# Reading antibody mutations against a beta-sheet site on Yaf9

A tyrosine on a beta strand, offering both an aromatic face and a hydroxyl group, is the most distinctive residue of this site on Protein AF-9 homolog (Yaf9) from Schizosaccharomyces pombe.

Target sequence: MAPNTRVSKCQISRPILVGNDAKPLTKEEKEKAPTDHTHTWRIFVEGVDGEDISKWVRKVVFKLHDTYNNPTRTIESPPFEVIETGWGEFDIMVRIFFAPEAHEKALTFYHHLKLHPYGPRMEEMKASGGLVESVQYEEIVFNEPFEYTYKLLSQNPIGDGHGLAVESEPDHPFSQQLEQDEADKLDFAIQEVKKTIEMYKQQVQSLQGQKSSTPVE

Starting antibody Fv: VH: QVQLVQSGAEVKKPGASVKVSCKASGYTFTSYYMHWVRQAPGQGLEWIGIINPSRGSTWLDQKFKDRVTITVDKSTSTAYMELSSLRSEDTAVYYCARSGYVQKVGGDYFDYWGQGTLVTVSS VL: EIVLTQSPATLSLSPGERATLSCRASQSVEYSGYSYMNWFQQKPGQPPKLLIHDASNRATGVPSRFSGSGSGTDFTLTISSLEPEDFAVYFCQQYSDWPYTFGGGTKVEIK

The two are predicted to dock like this:
Amino acid sequence: MAPNTRVSKCQISRPILVGNDAKPLTKEEKEKAPTDHTHTWRIFVEGVDGEDISKWVRKVVFKLHDTYNNPTRTIESPPFEVIETGWGEFDIMVRIFFAPEAHEKALTFYHHLKLHPYGPRMEEMKASGGLVESVQYEEIVFNEPFEYTYKLLSQNPIGDGHGLAVESEPDHPFSQQLEQDEADKLDFAIQEVKKTIEMYKQQVQSLQGQKSSTPVE
Amino acid sequence: QVQLVQSGAEVKKPGASVKVSCKASGYTFTSYYMHWVRQAPGQGLEWIGIINPSRGSTWLDQKFKDRVTITVDKSTSTAYMELSSLRSEDTAVYYCARSGYVQKVGGDYFDYWGQGTLVTVSS
Amino acid sequence: EIVLTQSPATLSLSPGERATLSCRASQSVEYSGYSYMNWFQQKPGQPPKLLIHDASNRATGVPSRFSGSGSGTDFTLTISSLEPEDFAVYFCQQYSDWPYTFGGGTKVEIK
């Protein structure tokens, strides 16, 4: 049985999506929500192309605005998400914890919650009745991972070779293969976000309840 | 060599605002988080907030939430912290500090600090 | 918010002596074998300088007389044999939860 060892001179990566979607509350939803809330929103961490990230993500912590009840939300199984109602845009800290066997420190992302149409697609969002998404493609890079993580990720490559192990270079931001992989992943992530938007639009029609109350001072 | 150079000392009256700059060199500015930390005279250190220079996203300690704005200018590799509605208890040395490489699994430690900017608030 | 309590507030010692500084966190700062606790040195008129990251790892250029230990809520910085340049204030800092917080400091001063 091998000792706990890191795979030297190795980098392996996994793409994820970090983001939120939101829509205005319907008339019926407003009747069940706190009086000053205007939107429902969902903050999430997801895999790309249907990847089940729970194989290497143990839990995700979302730290919400202090006005929310129990603002530190710990999600220990997929879907790694929080669904709430509210009225304002604020920053959410997203911390991703890996399996204890990986012996890796948690990784933190900072996401600004978007509720209102914005950016290049603003008019599209307005036309959809205010359906908003703000989703970033992020790549988690494991530098010299423990054999546990290396084996787990190497045995579960994502399609077309993305996320395969490459030789690491200390303090160097790019290799030629990593640069090509980044470009391909961006195109792929854009398509996955489009698919997610279409699925969300269909689900919005069926939204009835809303939910959790927000402690408002 | 990594270097963080801050703007010079400021003297302000209560109710005014101050904007402190932190110019980075010797590394890829957008690849590392930037923090702001302050220290009142003879006191300990107080964390103010963090910015991802690549995306502009921030998180601020709630003690400062309506009075602090942290921004960056990528074209000049410069971070800024603006503190408004100044009070005498805001008199402190304000530091910028670099931490962890964004997107990599790793530590979040303040490995390089600016020299500090003394902000004095007096009437 | 995680409160860090350092003790003693002041440690009066002579060069050559061993310094032992304590930091206690109000809740665990540990996950998966990592303690999200750092140590800084600060001399008058200077910014803080990172000494120890993640409880026990010396930062680049830090002399081997500095060592860190501890886990969970209880952490220790040890200076095995004080040099004249080691008389300074030392802070612990956690980054386990937001906001990040610092201890009140331990001043190591010449006896």

All structures and binding effects described here were predicted by computer, not measured. Numbering runs sequentially along each chain, without an antibody scheme. Each trial was compared with the parent sequence, meaning the best design up to that point.

## Trial 1

Heavy-chain p.His35Asn + p.Ile50Val had a positive predicted effect, and both mutations were kept. The starting antibody could not be placed reliably on the target. Now heavy-chain Val50, in CDR-H2, rested against target Tyr110, while heavy-chain Asn35, in CDR-H1, made no consistent contact. Smaller side chains may have made room for the tyrosine, but neither mutation was tested alone.

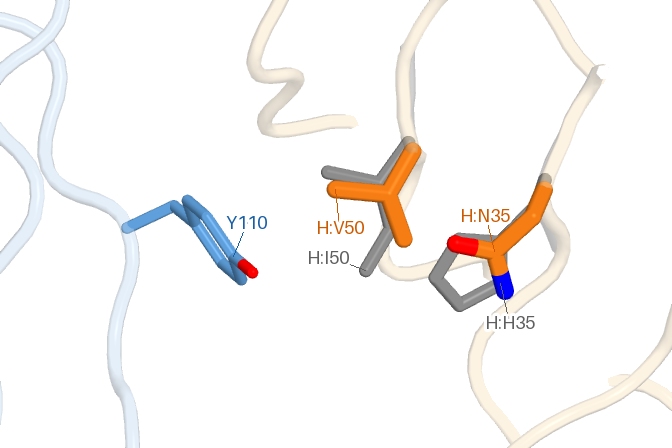
Heavy-chain p.His35Asn + p.Ile50Val with target Tyr110, showing old side chains in gray, new ones in orange and the target in blue. These views use one predicted model apiece and draw its polar contacts as dashes; the description keeps to bonds found in a majority of the models.

## Trial 2

Heavy-chain p.Gln103Ile, in CDR-H3, was predicted to be neutral and was not kept. Isoleucine lost glutamine's hydrogen bond to target Glu138 but preserved the backbone pairing with target Val141, which needs no polar side chain. The antibody shifted, trading contacts elsewhere.

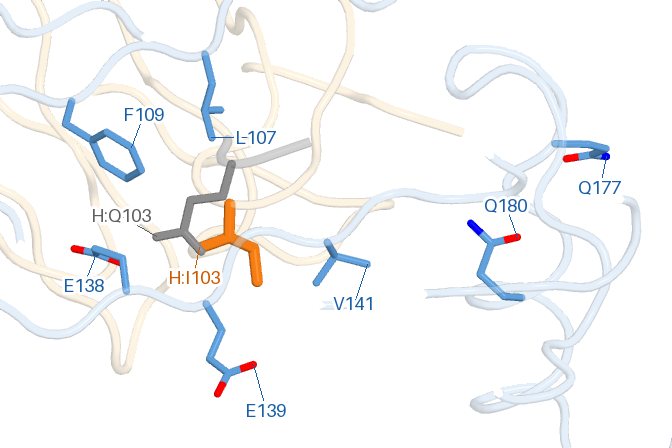
Heavy-chain p.Gln103Ile with target Glu138, Glu139 and Val141.

## Trial 3

Heavy-chain p.Lys104Arg + p.Val105Thr left predicted binding about the same, so the parent sequence stayed. Arginine lay against target Asn143 as lysine had. Threonine, similar to valine in shape, retained contact with target Phe98, Glu104 and Phe142 and added a hydrogen bond to that glutamate. The pose moved, and some light-chain contacts disappeared.

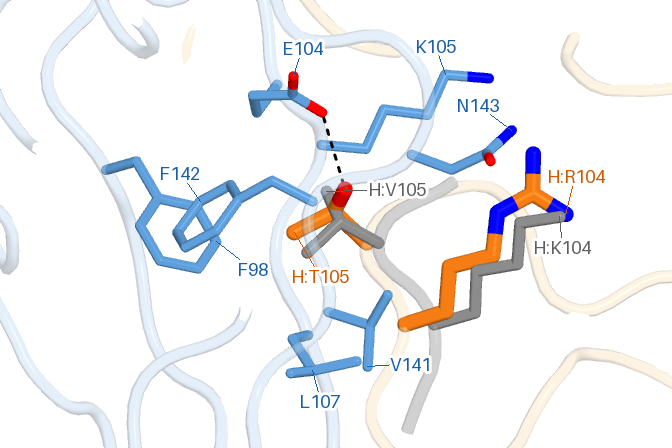
Heavy-chain p.Lys104Arg + p.Val105Thr with target Phe98, Glu104, Phe142 and Asn143.

## Trial 4

For heavy-chain p.Ser99Glu + p.Val105Ser, the predicted effect was slightly negative, and the pair was dropped. The new glutamate only grazed target Tyr110. In a shifted pose, heavy-chain Ser105 lost valine's packing against target Phe98, Glu104 and Phe142, along with its backbone bond to target Val141. Serine may have been too small to seat the loop.

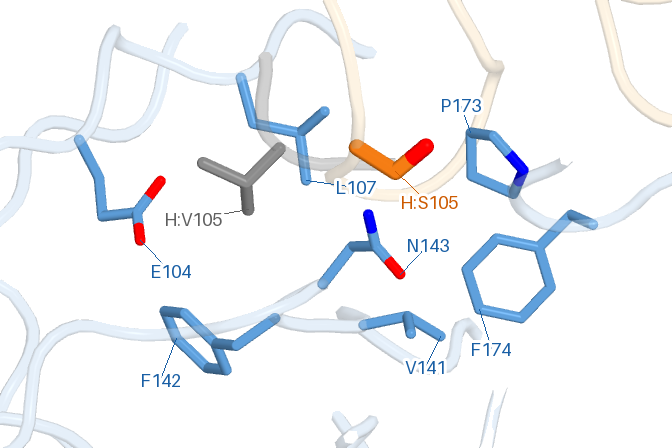
Heavy-chain p.Val105Ser with target Val141, Phe142 and Asn143.

## Trial 5

Heavy-chain p.Lys104Thr made no appreciable predicted difference and was set aside. Lysine had leaned on target Asn143, whereas the shorter threonine met target Val141. New contacts appeared elsewhere, but heavy-chain Arg55 lost its hydrogen bond to the backbone of target Tyr137.

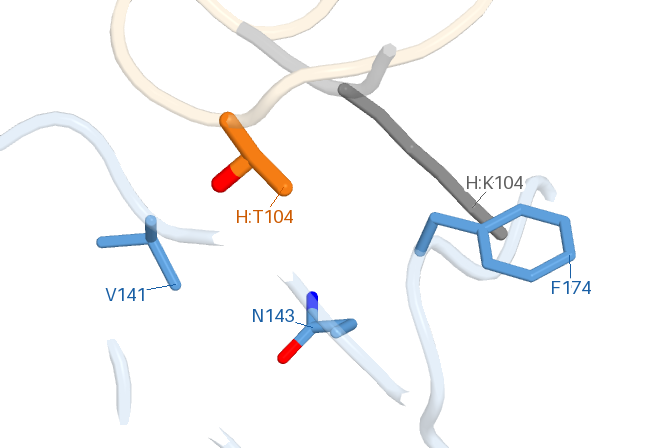
Heavy-chain p.Lys104Thr with target Val141 and Asn143.

## Trial 6

With heavy-chain p.Lys104Thr + p.Gly107Ser, the predicted effect was positive, giving a new parent sequence. Threonine again met target Val141. Since it had been neutral alone, serine apparently made the difference in this pairing. Like glycine, it only brushed target Lys105, but the pose shifted and light-chain Tyr95 gained a hydrogen bond to that lysine. Serine may have acted indirectly by restricting the loop's flexibility.

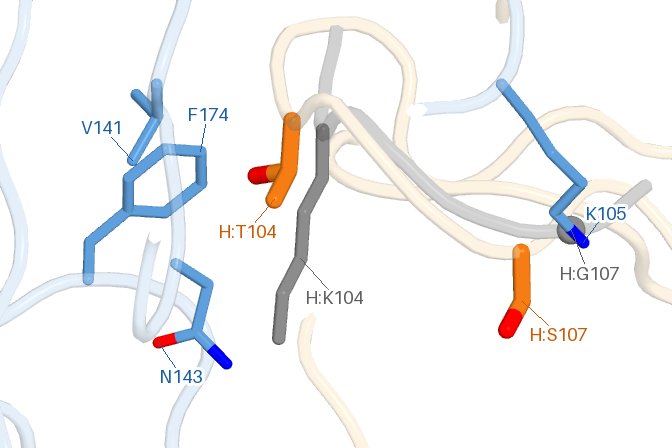
Heavy-chain p.Lys104Thr + p.Gly107Ser with target Lys105 and Val141.

## Trial 7

Heavy-chain p.Ser99Asp + p.Gly100Ser + p.Thr104Arg + p.Val105Thr + p.Ser107Gly had a positive predicted effect, and all were carried forward. Heavy-chain Thr105 kept the backbone pairing with target Val141, exchanged target Phe98 for Leu107 as a packing partner, and hydrogen-bonded to target Glu104 and the Asn143 backbone. Its methyl and hydroxyl groups plausibly suited this partly polar patch.

Contacts at the other mutated positions were unchanged, while heavy-chain Tyr109 settled against target Lys105. The same arginine and threonine had been neutral in trial 3, so the gain could only be assigned to the combination.

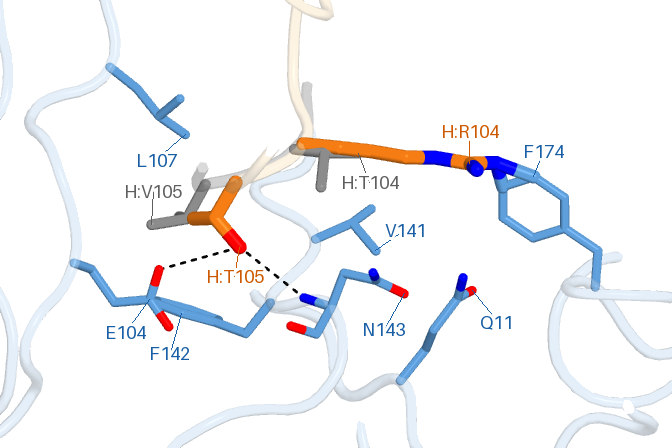
Heavy-chain p.Thr104Arg + p.Val105Thr with target Glu104, Leu107, Val141 and Asn143.

## Trial 8

Heavy-chain p.Gln103Ile, on this parent sequence, had a strongly negative predicted effect and was discarded. Glutamine had paired its backbone with target Val141, but the mutant had no dependable binding pose. The contacts did not explain the contrast with trial 2, although the surrounding loop sequence had changed.

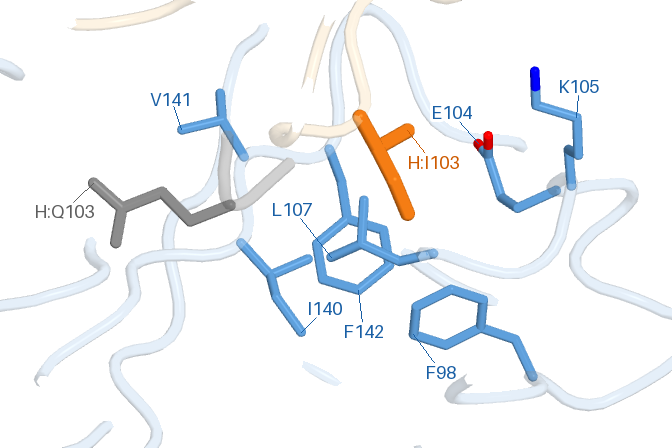
Heavy-chain p.Gln103Ile with target Ile140, Val141 and Phe142, with the old binder overlaid on the new pose.

## Trial 9

The predicted effect of heavy-chain p.Ser100Glu + p.Val102Thr + p.Gln103Ile was neutral, leaving the parent sequence in place. Isoleucine kept the backbone bond to target Val141 and packed against target Glu139. The glutamate and threonine merely skimmed the area around target Thr108, yet one or both apparently made isoleucine tolerable again.

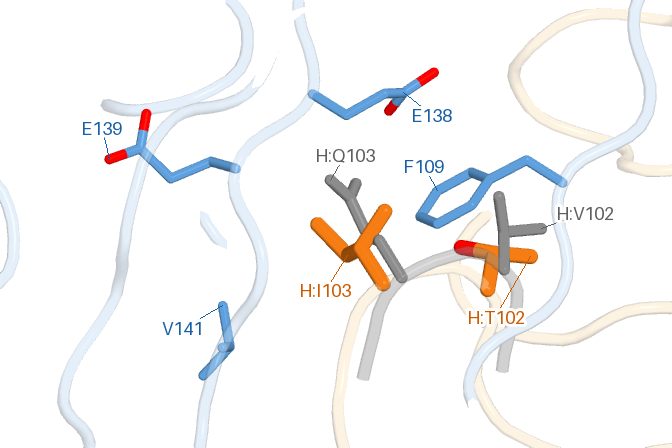
Heavy-chain p.Val102Thr + p.Gln103Ile with target Phe109, Glu139 and Val141.

## Trial 10

Heavy-chain p.Gly107Ser + light-chain p.Gly33Asp gave a positive predicted effect, and both were retained. In CDR-L1, where glycine had made no lasting contact, aspartate reached target His103 and hydrogen-bonded to it. A carboxylate is a natural acceptor for histidine's ring NH. Serine again only grazed target Lys105, but given trial 6, it may also have contributed.

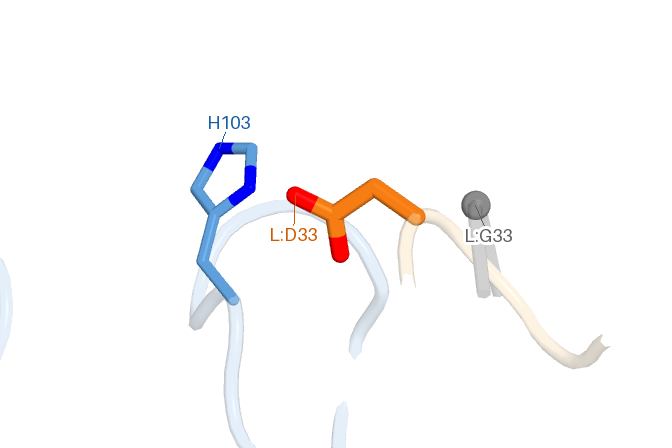
Light-chain p.Gly33Asp with target His103.

## Trial 11

Heavy-chain p.Trp59Glu + p.Tyr101Lys + p.Gln103Tyr had a negative predicted effect and was not adopted. The CDR-H2 tryptophan had covered target Asp91, Ile92, Met93 and Tyr110. Glutamate reached only the last two and brought a negative charge near target Asp91, a plausible penalty.

Heavy-chain Tyr103 also lacked glutamine's hydrogen bond to target Glu138, and heavy-chain Lys101 scarcely reached target Pro173. The cost could not be pinned on one mutation.

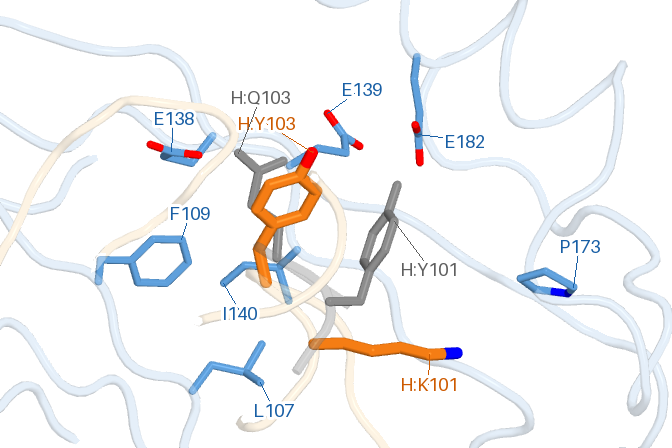
Heavy-chain p.Tyr101Lys + p.Gln103Tyr with target Phe109, Glu138, Glu139 and Pro173.

## Trial 12

For heavy-chain p.Val102Thr + p.Gln103Ile + p.Thr105Ile, the predicted effect was strongly negative, and the parent sequence stood. Heavy-chain Ile105 merely rested on target Val141, losing threonine's hydrogen bonds and its packing with target Glu104, Leu107 and Phe142. Heavy-chain Ile103 lost its backbone pairing too, and heavy-chain Thr102 made no stable contact. Extra bulk at heavy-chain position 105 may have pushed the loop off the strand, consistent with the altered pose.

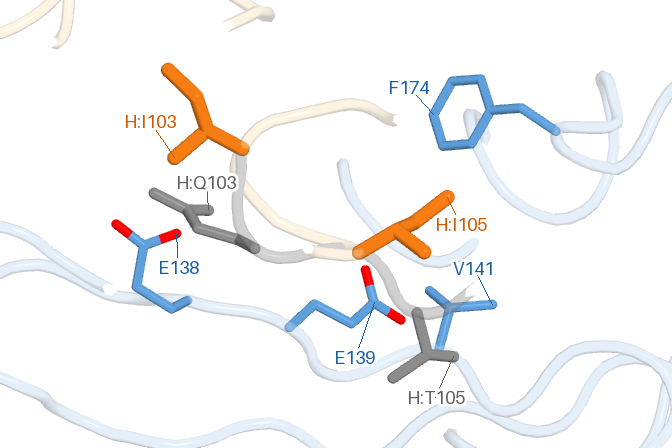
Heavy-chain p.Gln103Ile + p.Thr105Ile with target Glu138 and Val141, with the old binder overlaid on the new pose.

## Trial 13

Heavy-chain p.Val102Thr + p.Arg104Thr + p.Thr105Val produced a positive predicted effect and became the parent sequence. Valine gave up the hydrogen bond to target Glu104 but nestled among target Phe98, Glu104, Leu107 and Phe142, its backbone pairing with target Val141 and Asn143. Hydrophobic fit may have compensated for the missing hydroxyl, though valine was not tested separately.

Heavy-chain Thr104 kept arginine's contact with target Val141 but not Asn143, and heavy-chain Thr102 lightly touched the strand around target Thr108.

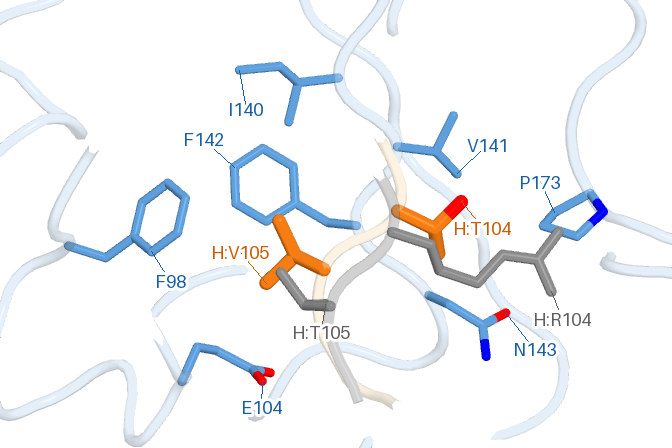
Heavy-chain p.Arg104Thr + p.Thr105Val with target Phe98, Val141, Phe142 and Asn143.

## Trial 14

Heavy-chain p.Ser31Lys + p.Tyr33Leu + p.Ser57Lys + light-chain p.Tyr36Glu had a strongly negative predicted effect and was rejected. No reliable pose remained. Heavy-chain Ser31 had made no regular contact, but heavy-chain Tyr33 and Ser57 and light-chain Tyr36 had hydrogen-bonded to the target backbone at Thr108, Tyr110 and Ala106, respectively. The first two had also packed against target Tyr110. Removing these hydroxyl-bearing side chains together probably undid the hold on that stretch.

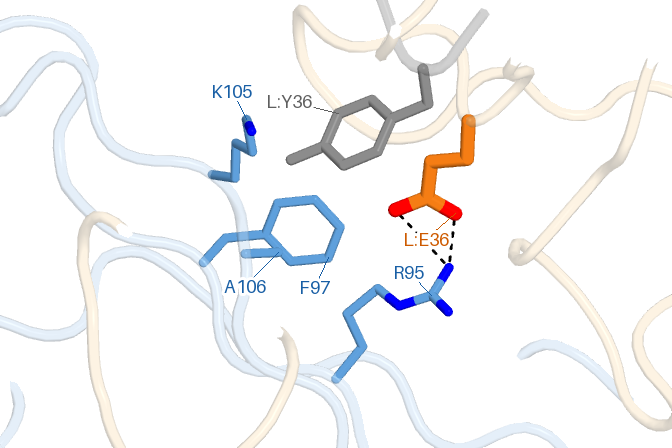
Light-chain p.Tyr36Glu with target Arg95, Phe97, Lys105 and Ala106.

## Trial 15

The predicted effect of heavy-chain p.Tyr101Lys + p.Val105Asp + light-chain p.Ser32Phe + p.Asp54Gln was strongly negative, and none was kept. Again the antibody could not be placed with confidence. Aspartate put a charge where valine had sat beside target Phe98 and Phe142, while glutamine removed the CDR-L2 charge that had paired with target Lys105. Either could have been costly. The replaced tyrosine and serine had mainly touched target prolines, and their share was unresolved.

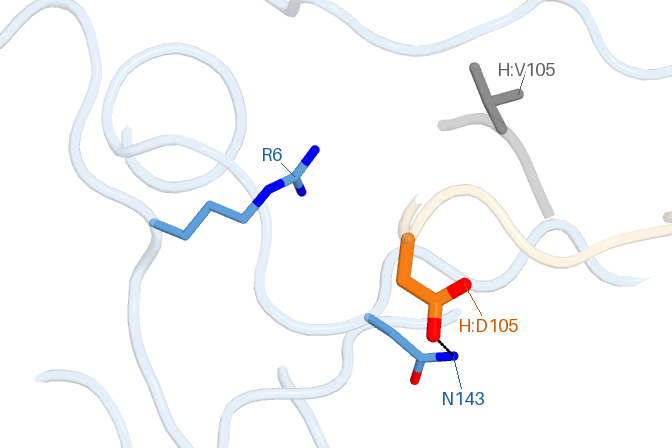
Heavy-chain p.Val105Asp with target Arg6 and Asn143, with the old binder overlaid on the new pose.

## Trial 16

Heavy-chain p.Asp99Gly + p.Ser100Glu + p.Gln103Ile + light-chain p.Ser32Asn had a positive predicted effect, and all were kept. Light-chain Asn32 exchanged serine's packing against target Pro100 for a hydrogen bond to the target Phe98 backbone, perhaps through its longer reach. Heavy-chain Ile103 lost contact with target Phe174 but stayed paired with target Val141. Heavy-chain positions 99 and 100 still made no persistent contact, so any contribution was probably indirect.

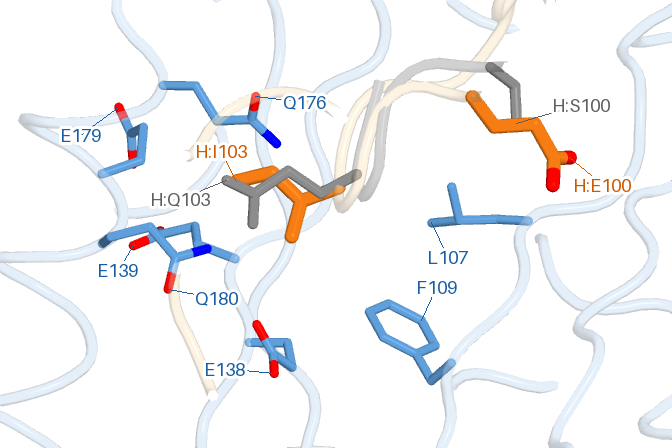
Heavy-chain p.Ser100Glu + p.Gln103Ile with target Leu107, Phe109, Glu138 and Glu139.

## The resulting design

Trial 16 gave the best design overall, with a confidently modelled interface and far better predicted binding than the start.

Final sequence: VH: QVQLVQSGAEVKKPGASVKVSCKASGYTFTSYYMNWVRQAPGQGLEWIGVINPSRGSTWLDQKFKDRVTITVDKSTSTAYMELSSLRSEDTAVYYCARGEYTITVGSDYFDYWGQGTLVTVSS VL: EIVLTQSPATLSLSPGERATLSCRASQSVEYNDYSYMNWFQQKPGQPPKLLIHDASNRATGVPSRFSGSGSGTDFTLTISSLEPEDFAVYFCQQYSDWPYTFGGGTKVEIK

It carried heavy-chain p.His35Asn + p.Ile50Val + p.Ser99Gly + p.Gly100Glu + p.Val102Thr + p.Gln103Ile + p.Lys104Thr + p.Gly107Ser and light-chain p.Ser32Asn + p.Gly33Asp.

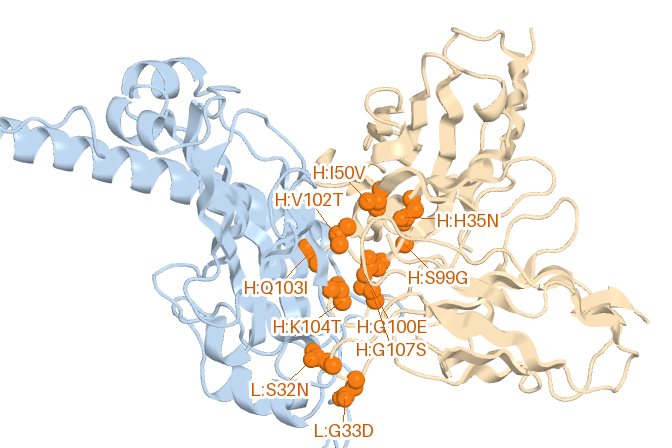
The whole final complex, with the target pale blue, the binder pale orange and side chains that differ from the start as orange spheres.

## What this target wants

The predictions favored surrounding target Tyr110 with aromatic and small side chains: heavy-chain Tyr33, Val50, Ser57 and Trp59, plus light-chain Trp98 and Tyr100. They also favored CDR-H3 backbone pairing with target Val141 through heavy-chain positions 103 and 105. The latter suited a compact, branched valine or threonine, while isoleucine at the former depended on its neighbours.

Around this core, the favored design placed light-chain Asn32 at the target Phe98 backbone and light-chain Asp33 at target His103. Salt bridges joined light-chain Asp54 and Asp97 to target Lys105 and Lys63, respectively, and heavy-chain Arg55 to target Glu138.

The predictions disfavored serine, isoleucine or aspartate at heavy-chain position 105, an acid near target Asp91, and removal of the hydroxyls that held the target backbone. Each of these warnings came from combined mutations, so each remains an inference.